# Shaping a nanobody against an MmcQ/YjbR family protein

Our target is an MmcQ/YjbR family DNA-binding protein from Gemmatimonadota.

Here is its sequence: MSAADLPADAGPPADRNALDRVRAICLSLPEAFEQAAWGEPTFRVRKKIFAMHASAGTHHGRGRDGLWCAAPVGVQQMLVRARPDAYFIPPYVGVKGWIGIHIDAVDDAELRGLIIQSYCRIAPRKLQALVED

And here is the starting nanobody, numbered straight along its chain: QVQLVESGGGLVQAGGSLRLSCAASGSISRLRLMGWYRQAPGKQRELVAAILSFLPPYYADSVKGRFTISRDNAKNTVYLQMNSLKPGDTAVYYCNLVRNNYDSDRIYWGQGTQVTVSS

The two are predicted to dock like this:
């Protein structure tokens, strides 16, 4: 295989806009920080994950950048039923009621609402009080 | 402790409208799911509509386009506007609140309000 036969970018395109949108929201939250796990960004407060990014290029991403968030009881089923193009049951944590989000299918207001809902499920009450809606 | 008080049920002719209200009081977290379920005689309770503070409302297929859920956050009240009512909408309607509290949820139900749609 010669260098002339290789494309300059042999992998599928990454949606870096999706992760930038997630970072902007997640890292604005009180004491939130980013820490990688299994090669993917995770967003944490007081050692607990409240959002986990799944890259489009992995089998967990299914060809689209995804975000996995905690959700209150019943919300996962409601969202997947109402908007299956935007929401899915993520692997591993889906059995616990977490919701998977196709980031390209939601605007920033909806994305922020989902992230804040997850954060407030995970974070201590004092930090929740500092969150601006 | 949360208390839910429903109002606005009643008897109405087919094609008519009703507006249900559910006022929540007590220790309420800022992030909660509120909604309406209904139960007709001999049937299981079913979800009709739900609203979460940051998300668009959810509607069961059987009521889409006819029912509208809305929320007044200052009054901790949720409303269900029911238009173009059909006899099949006859049921006891229950307000529901799910309160998120750390790693757990608490579920609260109202006592219900009867909606009867005559043909």

Every structure and outcome we discuss is a computed prediction, with no experiment behind it.

## CDR3 near the target's Lys48

We begin with two changes to the binder, Asp103→Ile and Ser104→Thr. Should they be adopted, the target is predicted to be held about equally tightly. Asp103 forms a salt bridge with the target's Lys48, whereas isoleucine only grazes the target's Arg121, and position 104 loses its own faint contact with that arginine. The bridge looks dispensable, but the starting sequence remains our working design.

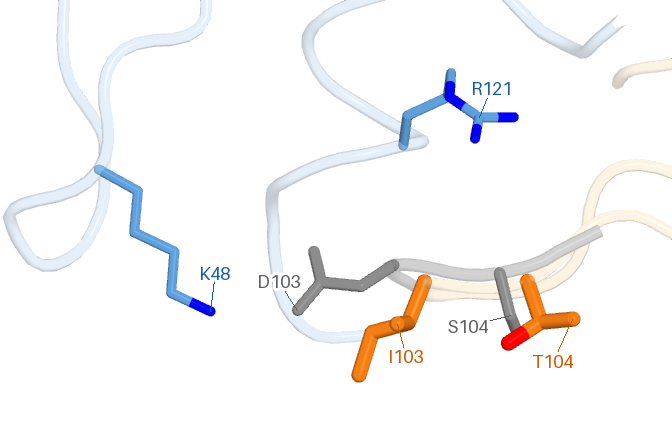
Asp103→Ile and Ser104→Thr, with old side chains in gray, new ones in orange, and the target's Lys48 and Arg121 in blue. These views use one predicted model apiece and draw its polar contacts as dashes; a bond that most other predictions lack is treated as absent in the text.

Incorporating Ser29→Val and Asp103→Ala is expected to boost affinity. Position 29, in CDR1, has no lasting contact before or after, and Ala103 gives up the salt bridge to brush the target's Arg121. Elsewhere, the binder's Phe54 gains contact with the target's Gln117. Neither new side chain obviously explains the gain, and we carry both forward.

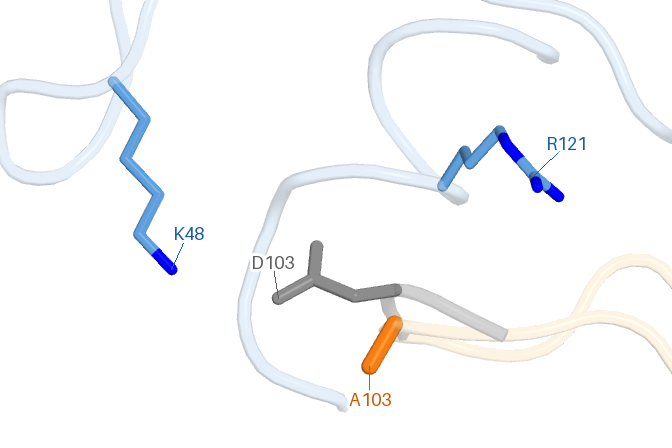
Asp103→Ala beside the target's Lys48 and Arg121.

## Position 58 and the helix around the target's Met78

For Arg32→Glu with Tyr58→Val, predicted binding is steady. Position 32 makes no consistent contact in either form. In CDR2, valine rests against the target's Met78 and Ala82, as tyrosine does, which suggests that this nonpolar patch has no need of a large ring. We keep neither change.

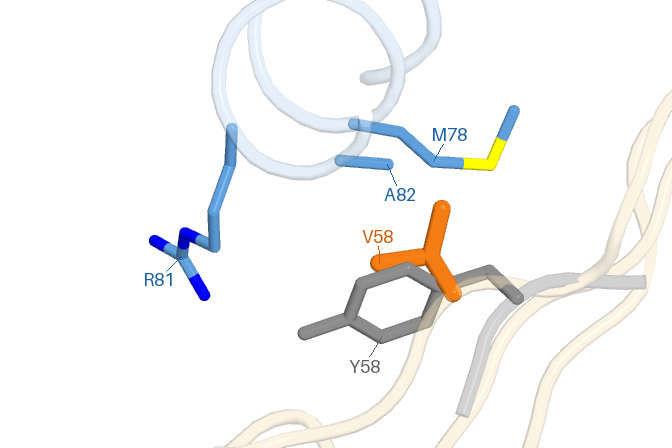
Tyr58→Val with the target's Met78, Arg81 and Ala82.

Should Leu31→Glu and Tyr58→Pro be adopted, we expect the target to be held more weakly. The binder's Leu31 lies against the target's Ile116, Gln117 and Cys120, and its Tyr58 against Met78 and Ala82. This candidate cannot be placed reliably, so its contacts are unknown. Burying a charge at 31 could be costly, as could constraining the backbone with proline, and we leave both behind.

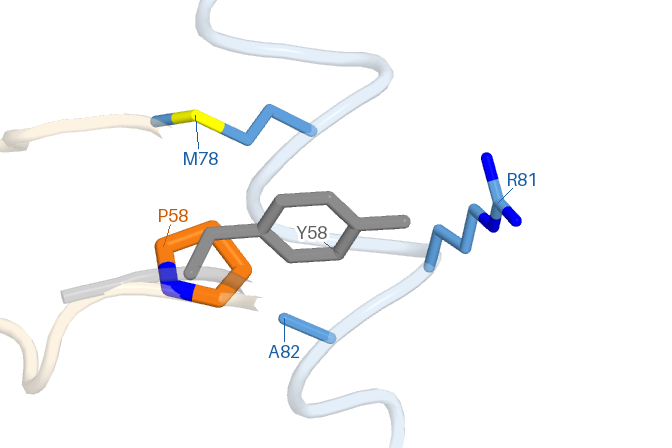
Tyr58→Pro laid onto the working design's pose, near the target's Met78, Arg81 and Ala82.

Incorporating Tyr58→Phe and Asp105→Ala is predicted to reduce affinity sharply, so the working design stands. Consider what Asp105 does in CDR3: it sits against the target's Pro72 and Val73, hydrogen-bonds to the Val73 backbone and forms a salt bridge with Arg121. Alanine can make neither polar interaction, while phenylalanine removes only a hydroxyl. I suspect position 105, though the changes come together and yield no dependable pose.

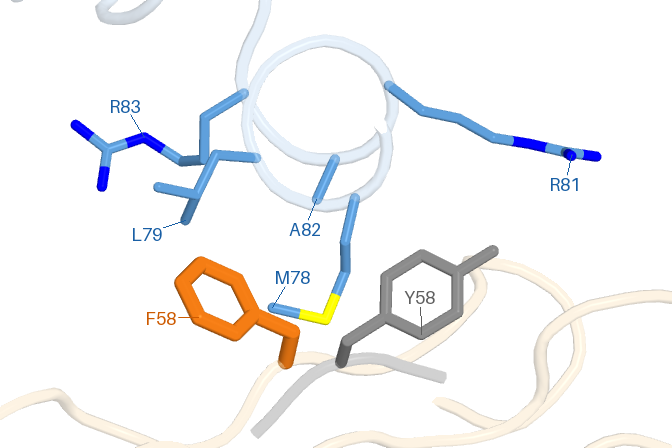
Tyr58→Phe among the target's Met78, Leu79, Arg81, Ala82 and Arg83.

For Tyr58→Asp with Asn100→Lys, computed binding is far lower, and we discard the pair. The binder's Asn100 touches the target's Pro72 and hydrogen-bonds to Arg121 and the backbone of Gln117. With no trustworthy new pose, we can only infer the trouble: lysine would bring a long, positive side chain beside an arginine, and aspartate would put a charge against a nonpolar patch.

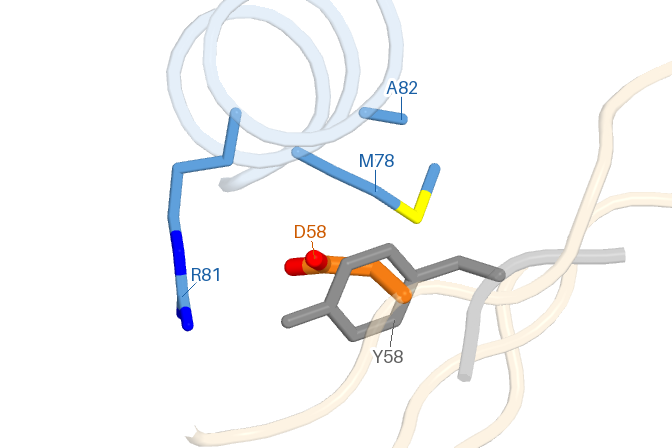
Tyr58→Asp with the target's Met78, Arg81 and Ala82.

## CDR3 around the target's Arg121

Should Tyr58→Val and Tyr102→Arg be adopted, the modelled grip stays about the same. Val58 again meets the target's Met78 and Ala82. Tyr102 lies along the target's Ile122, Ala123 and Pro124, while its replacement leans on Arg121. The binder's Phe54 also trades the target's Leu114 and Gln117 for Asp133. The rearrangement brings no clear benefit, and we do not keep it.

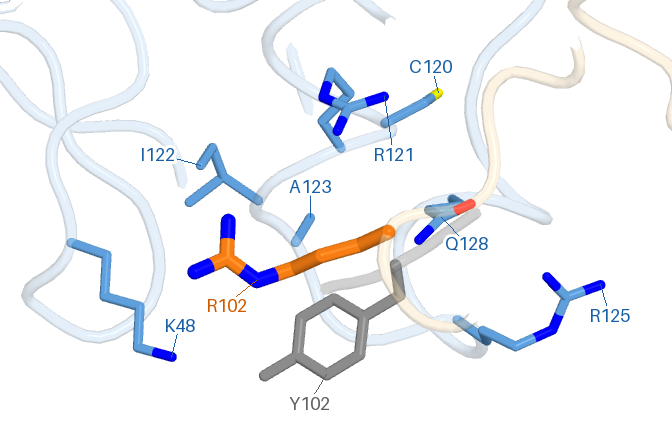
Tyr102→Arg with target residues including Arg121, Ile122, Ala123 and Arg125.

Incorporating Tyr58→Val and Tyr102→Asp is predicted to boost affinity greatly. Val58 retains the target's Met78, which the binder's Ala50 now touches too. Asp102 gives up the tyrosine's contacts and finds no stable partner, so its contacts do not explain the result.

Yet this candidate differs from the previous one only at 102, so aspartate clearly outdoes arginine there. Perhaps a small acidic residue suits the neighbourhood of the target's Arg121 and Arg125, although arginine's lack of an evident penalty argues against charge alone. Both changes enter the working design.

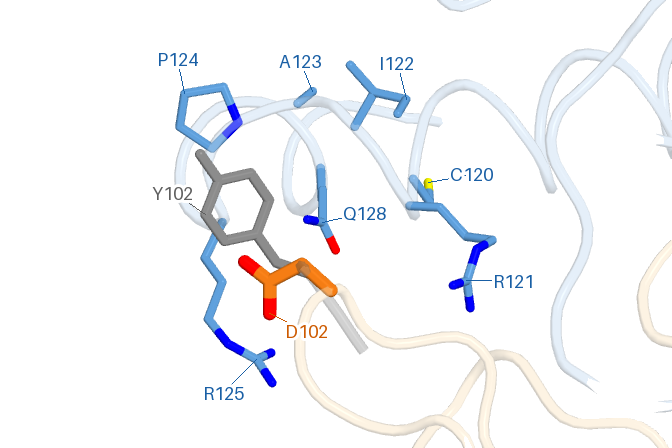
Tyr102→Asp with the target's stretch from Cys120 to Arg125, and Gln128.

For Leu52→Pro with Asn100→Ser, predicted binding is far higher. Position 52, in CDR2, only skims the target before and after. Ser100 gives up asparagine's hydrogen bond to the backbone of the target's Gln117, bonding instead to Arg121 and nestling against Pro72. The binder's Leu31 now reaches that proline and Gln117, and its Arg30 settles against the target's Val131. A smaller residue at 100 or a stiffer CDR2 may help the loops seat together. We cannot separate the two, and both go forward.

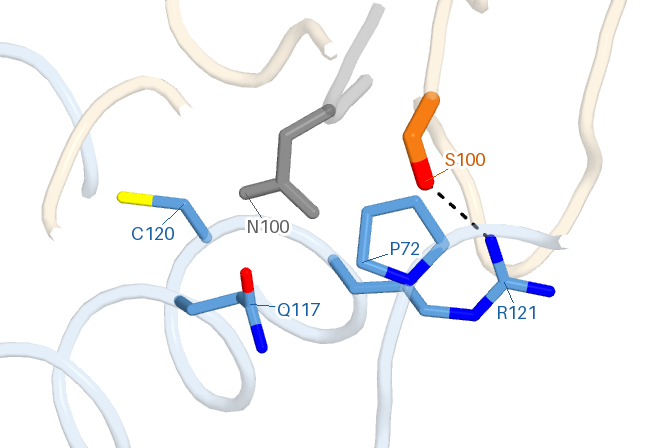
Asn100→Ser amid the target's Pro72, Gln117, Cys120 and Arg121.

## The loops along the helix carrying the target's Gly113

Should Phe54→Trp and Leu55→Val be adopted, the target is expected to be held much more weakly. Phe54 covers the target's Gly113, Ile116, Gln117, Cys120 and Asp133, with Leu55 alongside on Gly113 and Leu114. Glycine has no side chain, so it leaves room for a ring to lie close to the helix. Tryptophan shifts toward the target's Pro72 and Val75, valine toward Glu110, and CDR1 loses contacts. The pair seems to disturb the fit, and we set it aside.

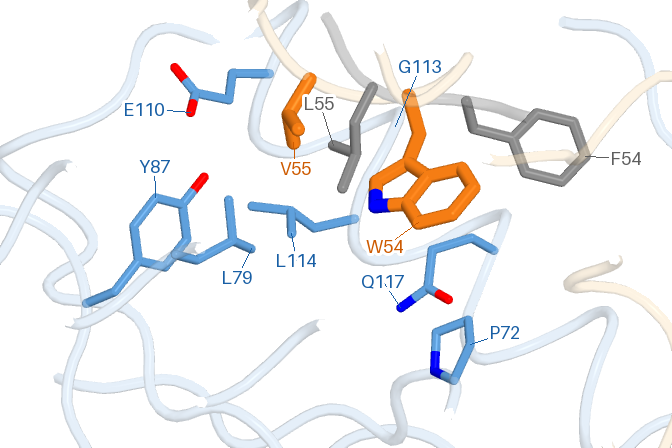
Phe54→Trp and Leu55→Val with target residues including Pro72, Glu110, Gly113, Leu114 and Gln117.

Incorporating Leu31→Ile and Val58→Thr leaves predicted affinity essentially unaltered. Ile31 loses leucine's hold on the target's Pro72, Gln117, Cys120 and Arg121, and the binder's Arg30 loses its hydrogen bonds to the target backbone. Meanwhile, Thr58 meets the target's Met78, and the binder's Arg32 picks up Pro72. These may compensate, though the contacts hardly explain so even a result. The working design stays put.

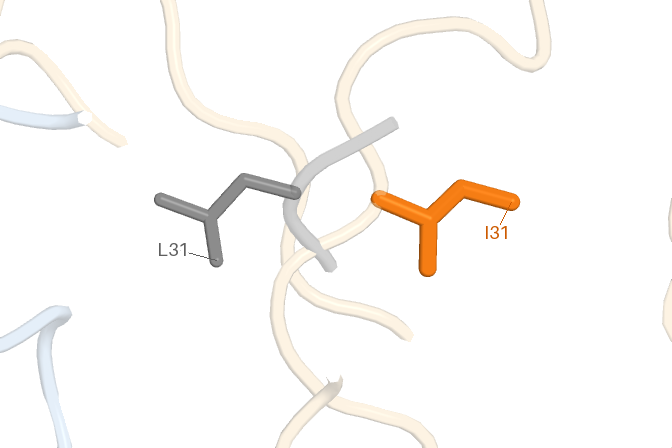
Leu31→Ile, with the earlier binder laid onto the new pose and no target residue near enough to draw.

For Leu55→Tyr with Ser100→Thr, modelled binding is much lower. Tyrosine keeps the target's Leu114 but exchanges Gly113 for Glu110. Thr100 still touches the target's Pro72, and its hydrogen bond with Arg121 now involves the backbone. The binder's Arg30 and Leu31 both lose contacts. Either larger side chain might crowd a close fit, and we take neither.

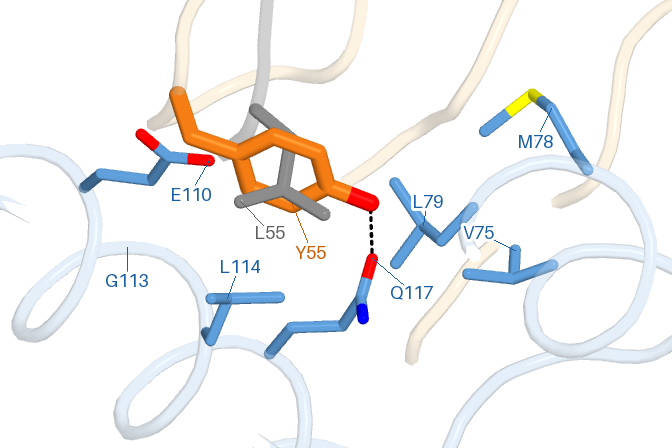
Leu55→Tyr with target residues including Glu110, Gly113 and Leu114.

Should Phe54→Lys and Ala103→Leu be adopted, the predicted hold is far weaker. Of the ring's partners on the target, lysine keeps only Gly113 and Ile116. In the working design, Ala103 makes backbone hydrogen bonds with the target's Arg121, and these vanish with leucine. The binder's Arg30 also loses its bonds to the target's Gln128 and Val131. Either change could be responsible, and both are dropped.

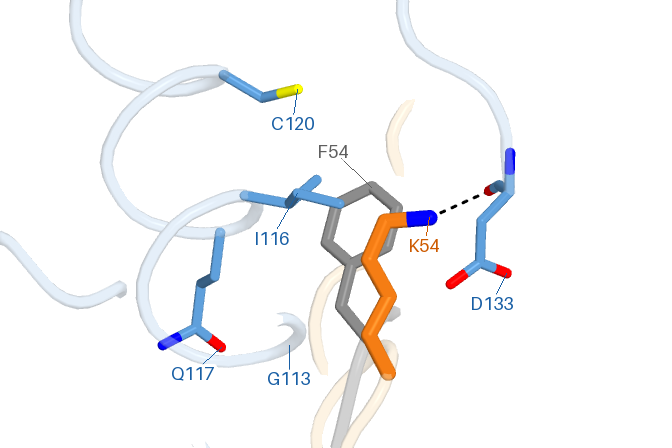
Phe54→Lys with the target's Gly113, Ile116, Gln117, Cys120 and Asp133.

## The target's Pro72–Val73 loop and neighbouring helices

Incorporating Phe54→Thr and Val98→Trp is expected to reduce affinity severely, so we stay with the working design. The binder's Val98 rests on the target's Val73, and Phe54 spreads along the helix from Gly113 to Cys120. No reliable pose emerges for the candidate. Threonine may be too small to replace the ring, and tryptophan too bulky to replace valine.

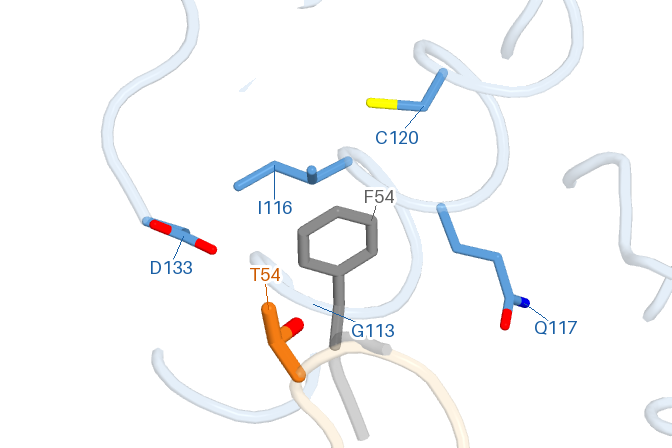
Phe54→Thr laid onto the working design's pose, beside the target's Gly113, Ile116, Gln117, Cys120 and Asp133.

For Val58→Thr with Asp105→Tyr, computed binding is far lower. Tyrosine still touches the target's Val73, but loses the hydrogen bond to its backbone, the contact with Pro72 and the salt bridge to Arg121. Thr58 meets the target's Met78, while the binder's Leu33, Leu47 and Ala50 leave it. Since Thr58 is tolerated alongside Ile31, losing the aspartate is the likelier cause. Neither change is kept.

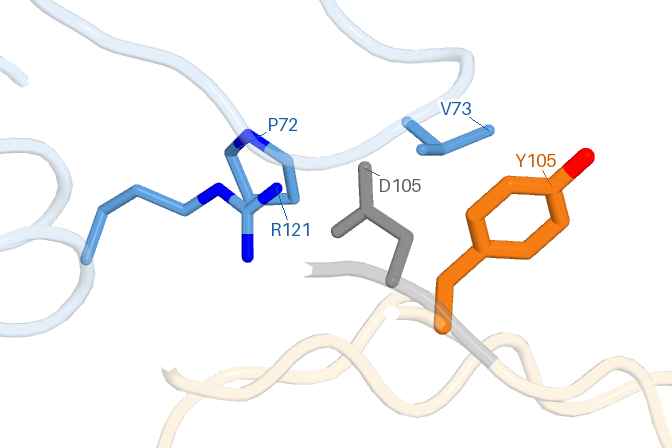
Asp105→Tyr beside the target's Pro72, Val73 and Arg121.

Should Phe54→Leu and Ala103→Val be adopted, we expect the target to be held much more weakly. Leucine preserves contact with the target's Gly113, Ile116 and Gln117 but misses Cys120 and Asp133. Val103 loses alanine's backbone bonds with the target's Arg121. Shorter reach at 54, extra bulk at 103 or both may be the cause, and we pass over this candidate.

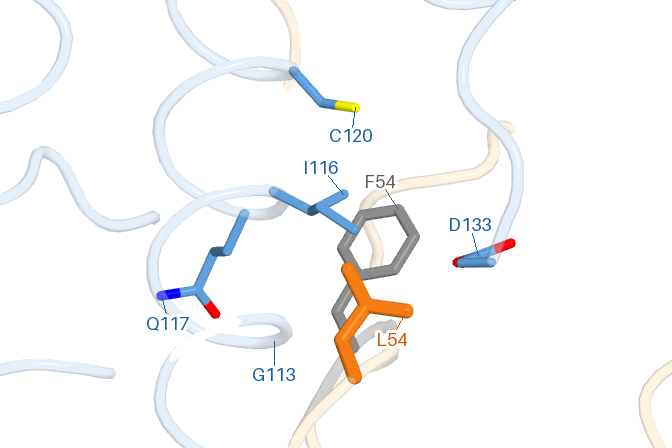
Phe54→Leu with the target's Gly113, Ile116, Gln117, Cys120 and Asp133.

## The whole interface

The best design carries Ser29→Val, Leu52→Pro, Tyr58→Val, Asn100→Ser, Tyr102→Asp and Asp103→Ala. It is predicted to bind far better than the start, and its interface is modelled with confidence.

Here is its sequence: QVQLVESGGGLVQAGGSLRLSCAASGSIVRLRLMGWYRQAPGKQRELVAAIPSFLPPVYADSVKGRFTISRDNAKNTVYLQMNSLKPGDTAVYYCNLVRSNDASDRIYWGQGTQVTVSS

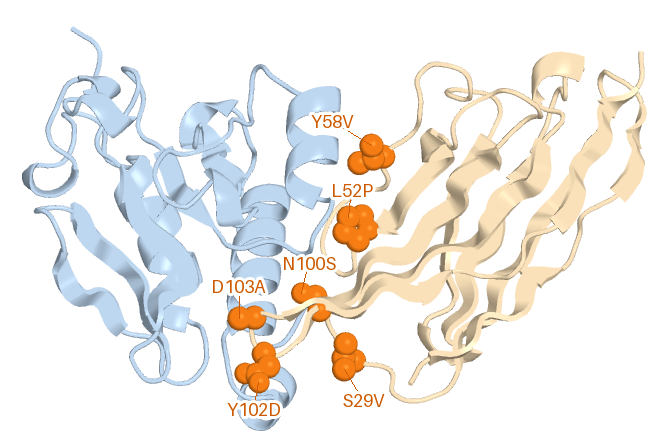
The whole final complex, with the target in pale blue, the binder in pale orange and side chains that differ from the start as orange spheres.

So what does this target want? Along its helix from Gly113 to Cys120, the predictions favor well-fitted nonpolar side chains, namely the binder's Phe54, Leu55 and Leu31, although isoleucine can be tolerated at 31. The binder's Leu33, Leu47 and Ala50 cover the target's Met78, while its Val98 and Ile107 cover Val73.

Around the target's Arg121, they favor compact residues: aspartate at 105 for the salt bridge, serine at 100 for a hydrogen bond, and aspartate at 102 and alanine at 103, which both bond to the arginine's backbone in the final model. The binder's Arg30 adds a salt bridge to the target's Asp133. Position 58 appears more forgiving, accepting tyrosine, valine or threonine.

Remembering that the changes come in pairs, the predictions argue against replacing Phe54 or Asp105, putting a charge at 31, or adding bulk at 55, 98, 100 or, once its backbone engages the target, 103.